User: The target is the UPF0122 protein GX939_01455 from a Clostridiaceae bacterium.

Target sequence: MNEVQVQMQDDRTRWCLLLDYYGALLSRQQHEALKHYVEDDLSLSEIGDLLKISRQGVHDLIRRATCRLSSYEERLGLVQRDQEMYDTLCHASRALDEGEHDVVERDLQTLAHIIGLGTLKLI

Starting binder sequence: PRSRRERRRIANYELLFDLIRRSGRQGNSRTARSALRLLERLLRESYAGASPEKREQVRELIALLRSGADDDEIERAFAELMAQ

Predicted complex (target, then binder):
């Protein structure tokens, strides 16, 4: 339990991102428990008090929530897609600053590939 | 209160809009048209399930971009779309 809590802390930013993308696909309790844990920094006991379930029940909700979020990202890749788009756009912006128009055109082609595949990447 | 996903999408739209504007000012119409096509696709995808009002705002923004409206008019339309 304590090592799981430590590992969850290390990945806090990632879980917040995954909640933003996929939280609507979780059960209400799973979403609420994980949101409280990673965004509000509540302990399992504090969340249990809010949700009127045991500390172990909160732990189970969070474990199921993170498992589901990881599965959704593995199948859909929406977070990775948006990050790759951002990185490519930043690269193209710098290339345009430097007058490297062939690089800009290659980056736009990379973006076209990402956009055409991002919706269907893992389904 | 914007989500992290929404902020990332807005940043991507702004980078594409900037590329369209800068390429157009340089006379590089091929690059500007390519960036415009990508922005149109991103906007239509992002708002496909949105309210009728938001979808209409997307259509209006795309029409402004295609017509070559001035930057102030486009930025105003973009700000309206991003408003909650």
């Amino acid at each position: 339990m304590n090592e799981v809590q430590v590992q969850m802390q290390d990945d806090r930013t990632r879980w917040c991102l995954l909640l933003d993308y996929y939280g609507a696909l979780l059960s209400r309790q799973q979403h609420e428990a994980l949101k409280h844990y990673v965004e509000d920094d509540l302990s399992l006991s504090e969340i249990g008090d809010l949700l009127k379930i045991s500390r172990q029940g909160v732990h189970d909700l969070i474990r199921r929530a993170t498992c589901r979020l990881s599965s959704y990202e593995e199948r859909l890749g929406l977070v990775q897609r948006d990050q790759e788009m951002y990185d490519t756009l930043c690269h193209a912006s710098r290339a345009l600053d430097e007058g490297e128009h062939d690089v800009v055109e290659r980056d736009l082609q990379t973006l076209a590939h990402i956009i055409g595949l991002g919706t269907l990447k893992l389904i | 209160p914007r989500s992290r996903r929404e902020r990332r999408r807005i940043a991507n739209y702004e980078l594409l809009f900037d590329l369209i504007r800068r390429s157009g000012r340089q006379g590089n119409s091929r690059t500007a048209r390519s960036a415009l096509r990508l922005l149109e696709r991103l906007l239509r995808e992002s708002y496909a399930g949105a309210s009728p009002e938001k979808r209409e705002q997307v259509r209006e923004l795309i029409a402004l971009l295609r017509s070559g409206a001035d930057d102030d008019e486009i930025e105003r339309a973009f700000a309206e779309l991003m408003a909650q």

Reply: Every structure and binding outcome here is a computational prediction, and none comes from an experiment.

User: Early in helix 1, binder R4 touches target C16 and L17, and its backbone hydrogen-bonds to D20. R4→P: keep or toss, binding-wise?

Reply: Keep; predicted binding improves, and this mutant becomes the running best. P4 still touches C16 and L17 but loses the hydrogen bond, as proline has no backbone NH. Elsewhere, binder R8 gains a salt bridge to target D82, and binder R22 loses a hydrogen bond to S93. Proline suits the start of a helix and may steady this one.

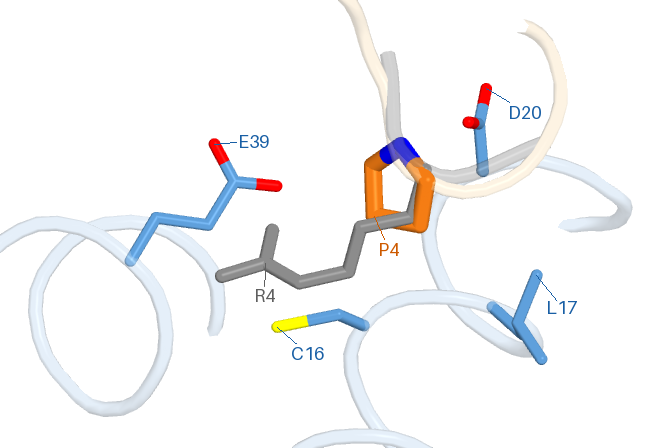
R4→P beside target C16, L17 and D20, with the old side chain gray, the new one orange and target residues blue. Throughout, dashed lines are the polar contacts of just the one model drawn; the discussion ignores those that don't recur across predictions.

User: Besides that salt bridge, binder R8 hydrogen-bonds to target Q83 and lies against Y86. Is R8→L harmful or helpful to the complex?

Reply: Neither; it is predicted to be roughly neutral, so the running best stands. L8 gives up the polar bonds and rests on target V6, D82 and Y86. Nonpolar contact may make up for them.

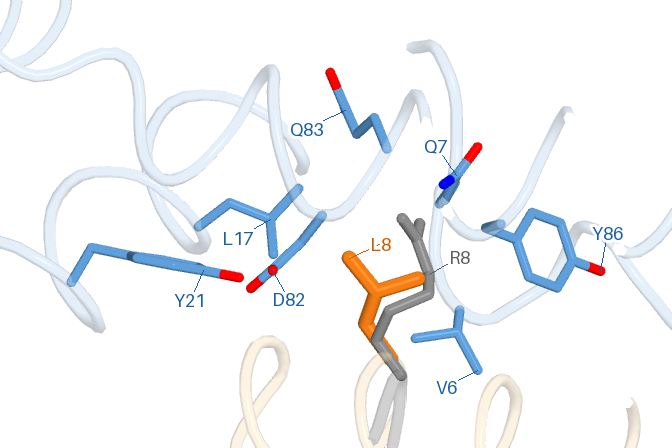
R8→L near target V6, D82, Q83 and Y86.

User: Suppose R8→L comes with S3→R and E45→Q. Binder S3, in the opening loop, hydrogen-bonds to target D20, while E45, in helix 2, only grazes R81 and I115. Is the effect on affinity positive, negative, or null?

Reply: Positive, by prediction, and all three enter the running best. R3 forms salt bridges with target D20 and E39, despite the like charge of nearby K35. Q45 hydrogen-bonds to R81 and the backbone of I115, and L8 rests on D82 and Y86. Since R8→L alone is neutral, the new polar bonds are the likelier cause, though their shares are unclear.

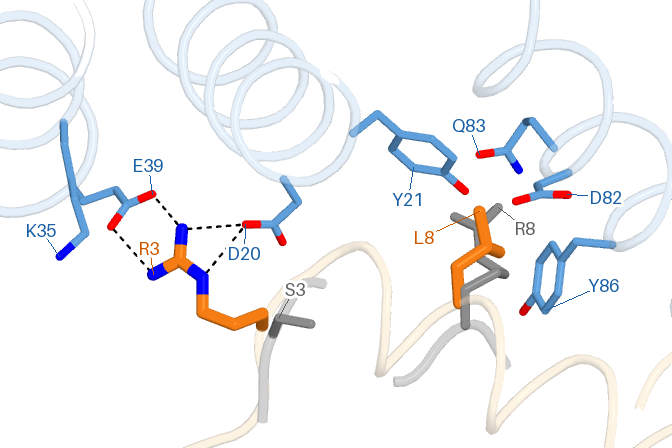
S3→R and R8→L with target D20, K35, E39, D82 and Y86.

User: Binder Q26, in helix 1, brushes target L96 and H101. Keep or toss Q26→R?

Reply: Either; modelled binding is about the same, and the running best keeps Q26. R26 lies on L96 and hydrogen-bonds to its backbone, which seems to add little at this edge of the interface.

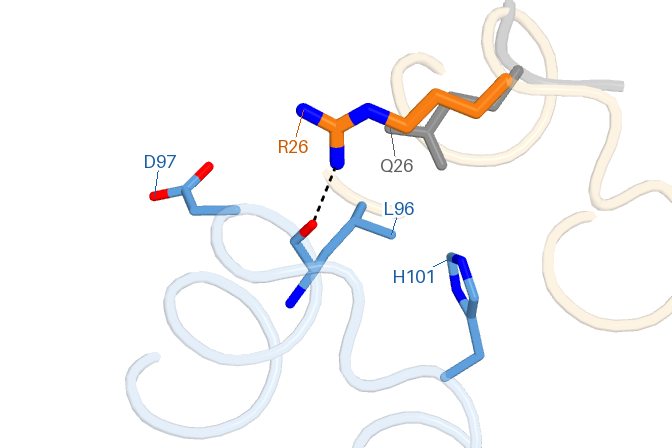
Q26→R near target L96, D97 and H101.

User: Binder R3 pairs with target D20 and E39, R5 touches D20 and Y21, and L42 in helix 2 meets M85. Are R3→M, R5→H and L42→F together harmful or helpful?

Reply: Harmful, the prediction says, so they are dropped. M3 finds no lasting contact. H5 shifts to target T13, L17 and D20, losing a backbone hydrogen bond to D20, while F42 stays on M85. Binder Q45 also loses its bond to R81. The missing salt bridges are a plausible cause, but no replacement is isolated.

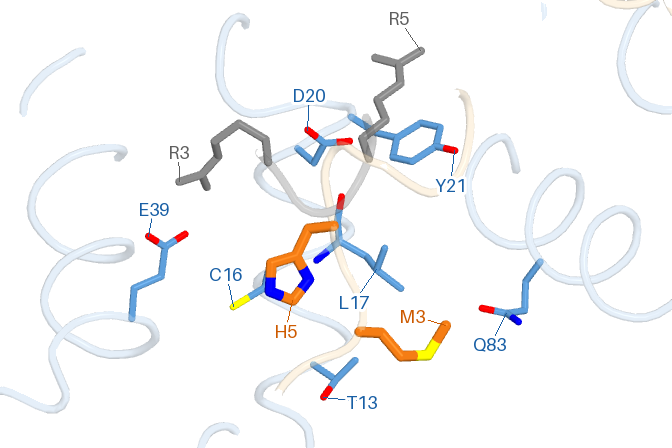
R3→M and R5→H near target T13, L17, D20, Y21 and E39.

User: In helix 1, binder R22 hydrogen-bonds to target S93, touches L96 and forms a salt bridge with D97. Is the effect of R22→E positive, negative, or null?

Reply: Null for predicted affinity, leaving the running best unchanged. E22 keeps only the L96 contact and puts a negative charge near D97. Tolerance of a charge reversal suggests the salt bridge is worth little, perhaps because water screens it.

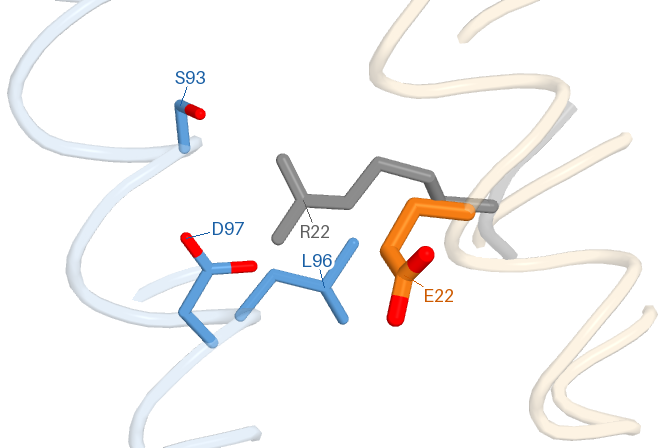
R22→E beside target S93, L96 and D97.

User: Binder R41, in helix 2, lies against target I115 and L117. R41→S: keep or toss?

Reply: Either; computed binding hardly moves, and R41 stays. Serine touches L117 but not I115, so a long side chain appears unnecessary here.

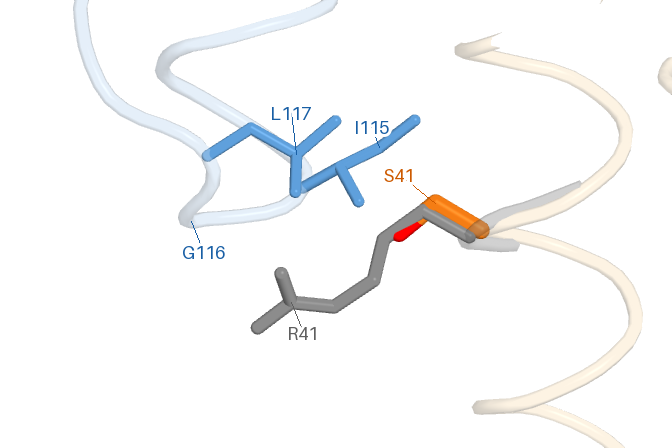
R41→S with target I115, G116 and L117.

User: Binder R33, also in helix 2, has no stable contact with the target. Does R33→Y harm or help?

Reply: Neither, as modelled, and it is not carried forward. Y33 makes no stable contact either, which probably explains the indifference.

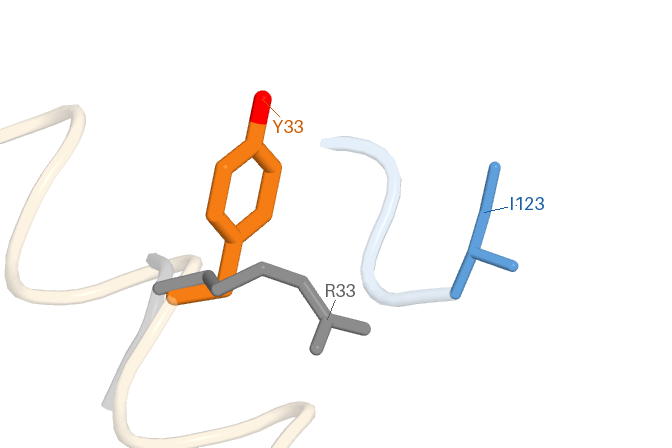
R33→Y with target I123.

User: In helix 1, binder N12 touches target M85, Y86 and L89 and hydrogen-bonds to the backbones of D82 and Y86. In helix 2, L38 sits among L108, L111, A112, I115 and L120, and R41 meets I115 and L117. Are N12→F, L38→K and R41→I positive, negative, or null together?

Reply: Strongly negative for predicted affinity; the mutant is discarded. F12 trades its hydrogen bonds for contact with target L111, K38 keeps only L108, and I41 has no steady partner. Binder L42 and Q45 also lose contacts. A charge in the nonpolar patch around position 38 is my main suspect, though the other replacements may contribute.

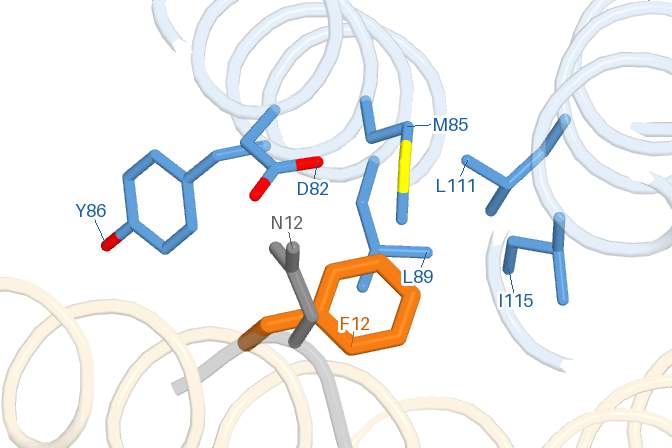
N12→F among target D82, M85, Y86, L89 and L111.

User: What about N12→I with L16→F and R22→E? Binder N12 and R22 have the contacts described earlier, and L16, in helix 1, touches target L89. Keep or toss?

Reply: Keep; binding is predicted to improve, and this is the new running best. I12 fits against target D82, M85, Y86 and L89, F16 stays on L89, and E22 touches L96. Binder L15 gains contact with C90, and R9 pairs with D82, though close to the positive R81. With R22→E neutral alone, better nonpolar packing at 12, 16 or both is the likely reason.

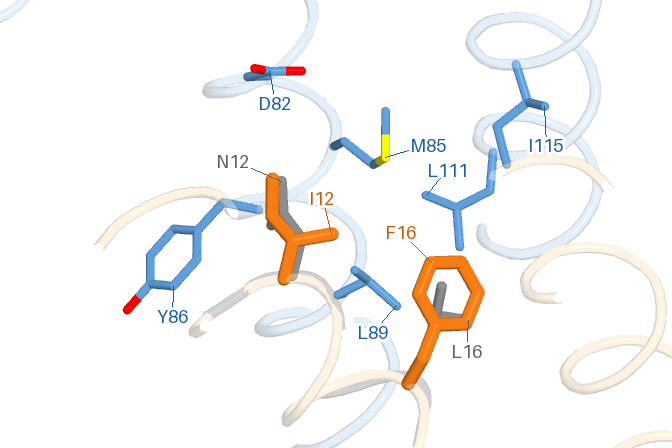
N12→I and L16→F with target D82, M85, Y86 and L89.

User: Binder E22 touches target L96 near D97, loop residue N28 skims H101, and R41 rests on I115. Are E22→V, N28→Y and R41→M harmful or helpful?

Reply: Neither; the prediction is roughly level, so the running best holds. V22 stays on L96, Y28 stacks against and hydrogen-bonds to H101, and M41 moves to L117. Binder Q26 loses contact with L96, so gains and losses may cancel.

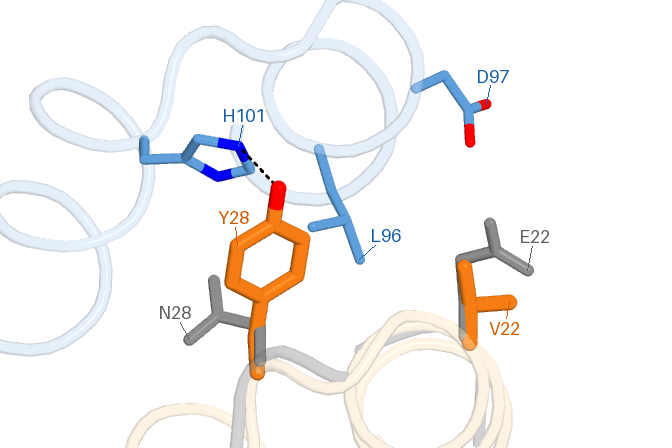
E22→V and N28→Y near target L96, D97 and H101.

User: Binder R3 bridges to target D20 and E39, while L43 in helix 2 and G68 in a loop make no steady target contact. Is the effect of R3→S, L43→I and G68→A positive, negative, or null?

Reply: Negative, as computed, and none is retained. S3 offers only a hydrogen bond to D20, and I43 and A68 stay off the target. The lost salt bridges probably matter most, though effects on the binder's own fold can't be excluded.

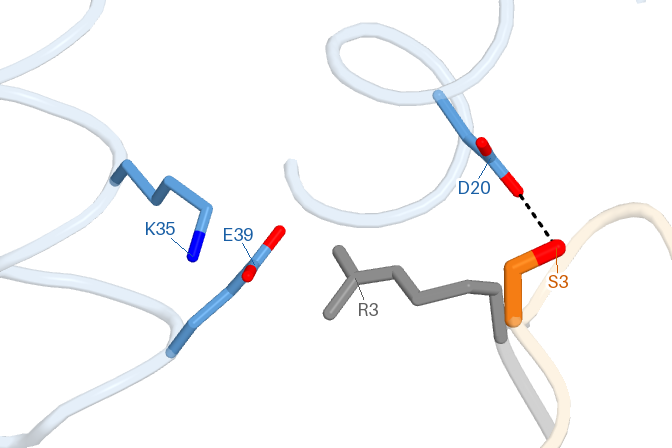
R3→S beside target D20, K35 and E39.

User: And R3→L alone, at the same arginine that pairs with target D20 and E39: keep or toss?

Reply: Toss; predicted binding worsens. L3 touches D20 but cannot form salt bridges. This mutant isolates position 3 and, in line with the methionine and serine mutants, suggests that this acidic spot favors a positive charge.

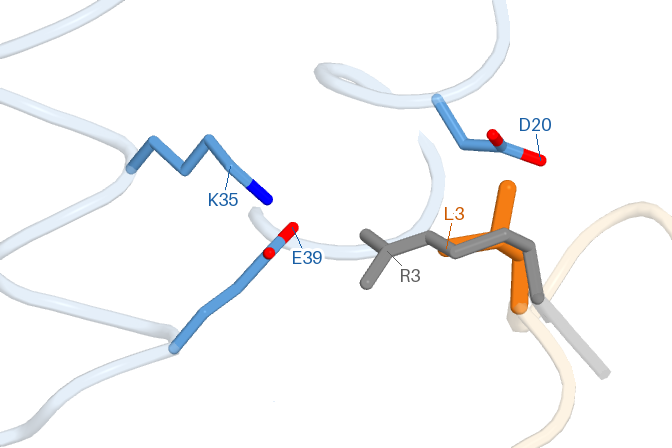
R3→L beside target D20, K35 and E39.

User: Binder F16 touches target L89, L38 nestles among L108, L111, A112 and I115, and Q45 hydrogen-bonds to R81 and the I115 backbone. Are F16→Y, L38→E and Q45→N harmful or helpful?

Reply: Very harmful in the prediction, so the running best stays. The binder adopts a different pose: Y16 meets target L108, E38 has no stable contact, and N45 touches L120 and bonds to the backbone of G118. As with lysine, a charge at 38 may be incompatible with the nonpolar patch, but it is again not the only change.

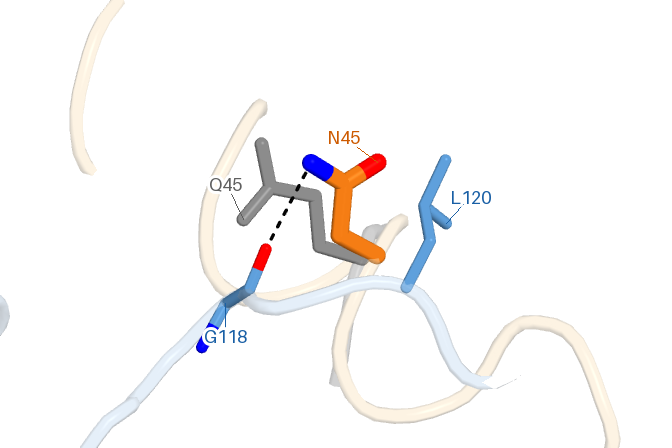
Q45→N with target G118 and L120, the old binder laid onto the new pose.

User: Binder R5 lies on target D20 and Y21, its backbone bonded to D20. In helix 2, R30 forms a salt bridge with E105, and T31 grazes V104 and L108. Are R5→Q, R30→L and T31→S positive, negative, or null?

Reply: Strongly negative by prediction, and they are set aside. No reliable pose emerges, so new contacts can't be described. Removing positive charges near target D20 and E105 could be responsible, but that is a guess.

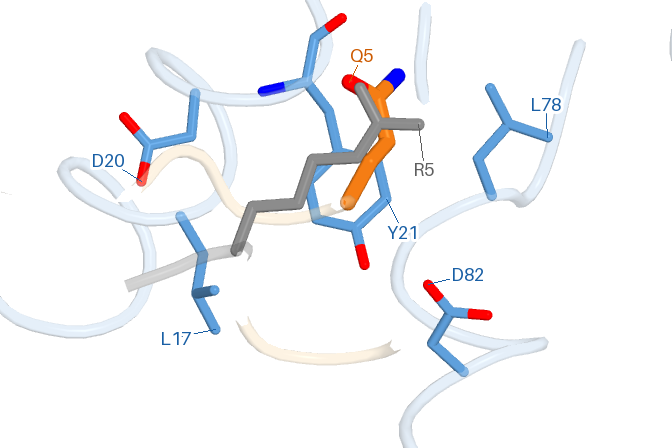
R5→Q near target L17, D20 and Y21, the mutant laid onto the earlier design's pose.

User: Binder N28 skims target H101, L38 fills the patch from L108 to I115, and L42 touches M85 and I115. Keep or toss N28→R, L38→W and L42→E?

Reply: Toss; modelled binding is far worse, and the binder's placement is too uncertain to read contacts. Tryptophan may be too bulky at 38, and glutamate may be a poor match for target M85 and I115. Neither idea is tested separately.

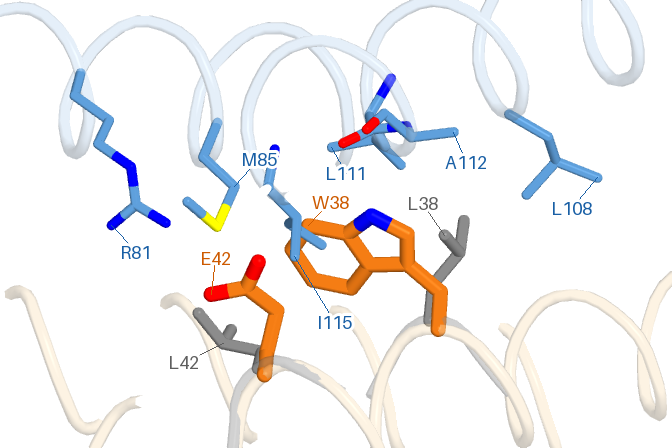
L38→W and L42→E near target M85, L108, L111 and I115, the mutant laid onto the earlier design's pose.

User: Back to binder R5, on target D20 and Y21. Is R5→K harmful or helpful?

Reply: Neither; it is expected to bind about as well, and R5 remains. K5 keeps those contacts and the backbone hydrogen bond to D20, so another long, positive side chain apparently serves.

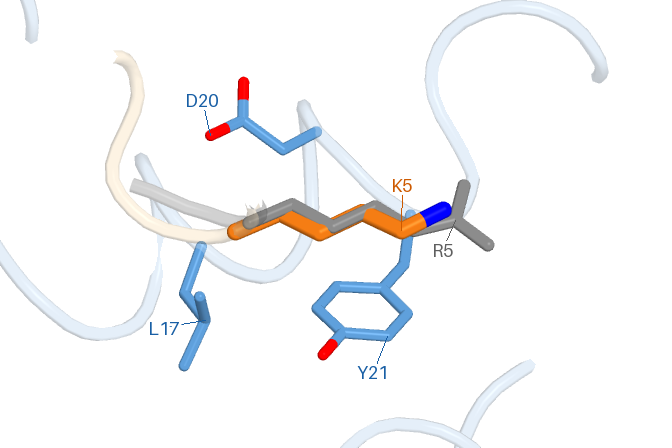
R5→K beside target L17, D20 and Y21.

User: Binder L15 sits against target Y86, L89 and C90, N28 skims H101, and A35 in helix 2 just reaches L108. Is the effect of L15→M, N28→Y and A35→K positive, negative, or null?

Reply: Negative for computed affinity, so the running best is unchanged. M15 keeps the same partners, Y28 touches target L96 and H101 and hydrogen-bonds to E105, and K35 lies on L108. The added contacts don't explain the decline. Lysine beside a nonpolar surface, or a more flexible residue at 15, might be costly.

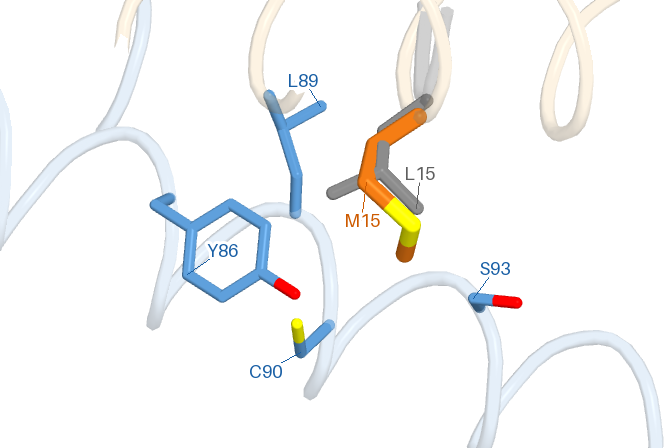
L15→M among target Y86, L89, C90 and S93.

User: Binder P4 touches target L17 and D20, E22 lies on L96 near D97, and S23 in helix 1 brushes L96. P4→V, E22→R and S23→Q: keep or toss?

Reply: Toss; predicted binding falls. V4 restores the backbone hydrogen bond to D20, R22 regains its bonds to S93 and D97, and Q23 touches L96. However, binder L15, L19 and Q26 lose contacts with target C90, A92 and L96, respectively. Looser packing or the loss of proline may outweigh the recovered bonds.

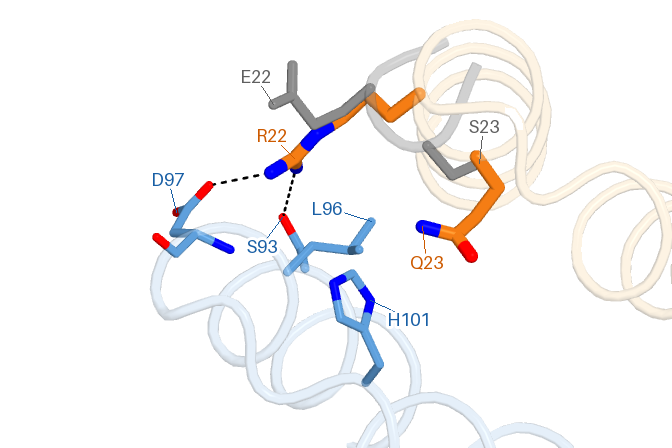
E22→R and S23→Q near target S93, L96 and D97.

User: Which design comes out best overall?

Reply: The one carrying S3→R, R4→P, R8→L, N12→I, L16→F, R22→E and E45→Q. It is predicted to bind far better than the starting design, with a confidently modelled interface.

Final binder sequence: PRRPRERLRIAIYELFFDLIRESGRQGNSRTARSALRLLERLLRQSYAGASPEKREQVRELIALLRSGADDDEIERAFAELMAQ

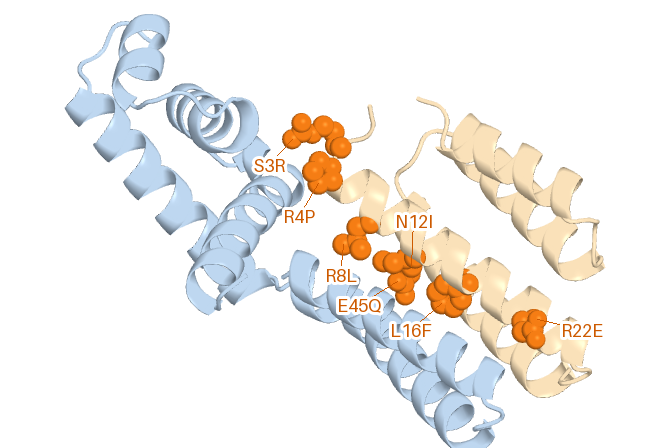
The whole final complex, with the target pale blue, the binder pale orange and side chains that differ from the start as orange spheres.

User: What does this target want from a binder?

Reply: The predictions favor a nonpolar core with polar anchors around it. In binder helix 1, I12, L15, F16 and L19 cover target M85, Y86, L89, C90, A92 and L96. In helix 2, L38 and L42 cover M85, L108, L111, A112 and I115.

The clearest single preferences are arginine at binder position 3, facing target D20 and E39, and proline at 4. Arginine or lysine suits 5. Q45 bonding to target R81 and R30 pairing with E105 may also help, though neither is tested alone. Positions 8, 22, 26, 33 and 41 tolerate the single replacements tried.

The predictions argue against losing the positive charge at 3, and against charge or great bulk at 38 or charge at 42, although the evidence at 38 and 42 comes only from combined replacements. Extra bonds at the rim do not reliably raise predicted affinity.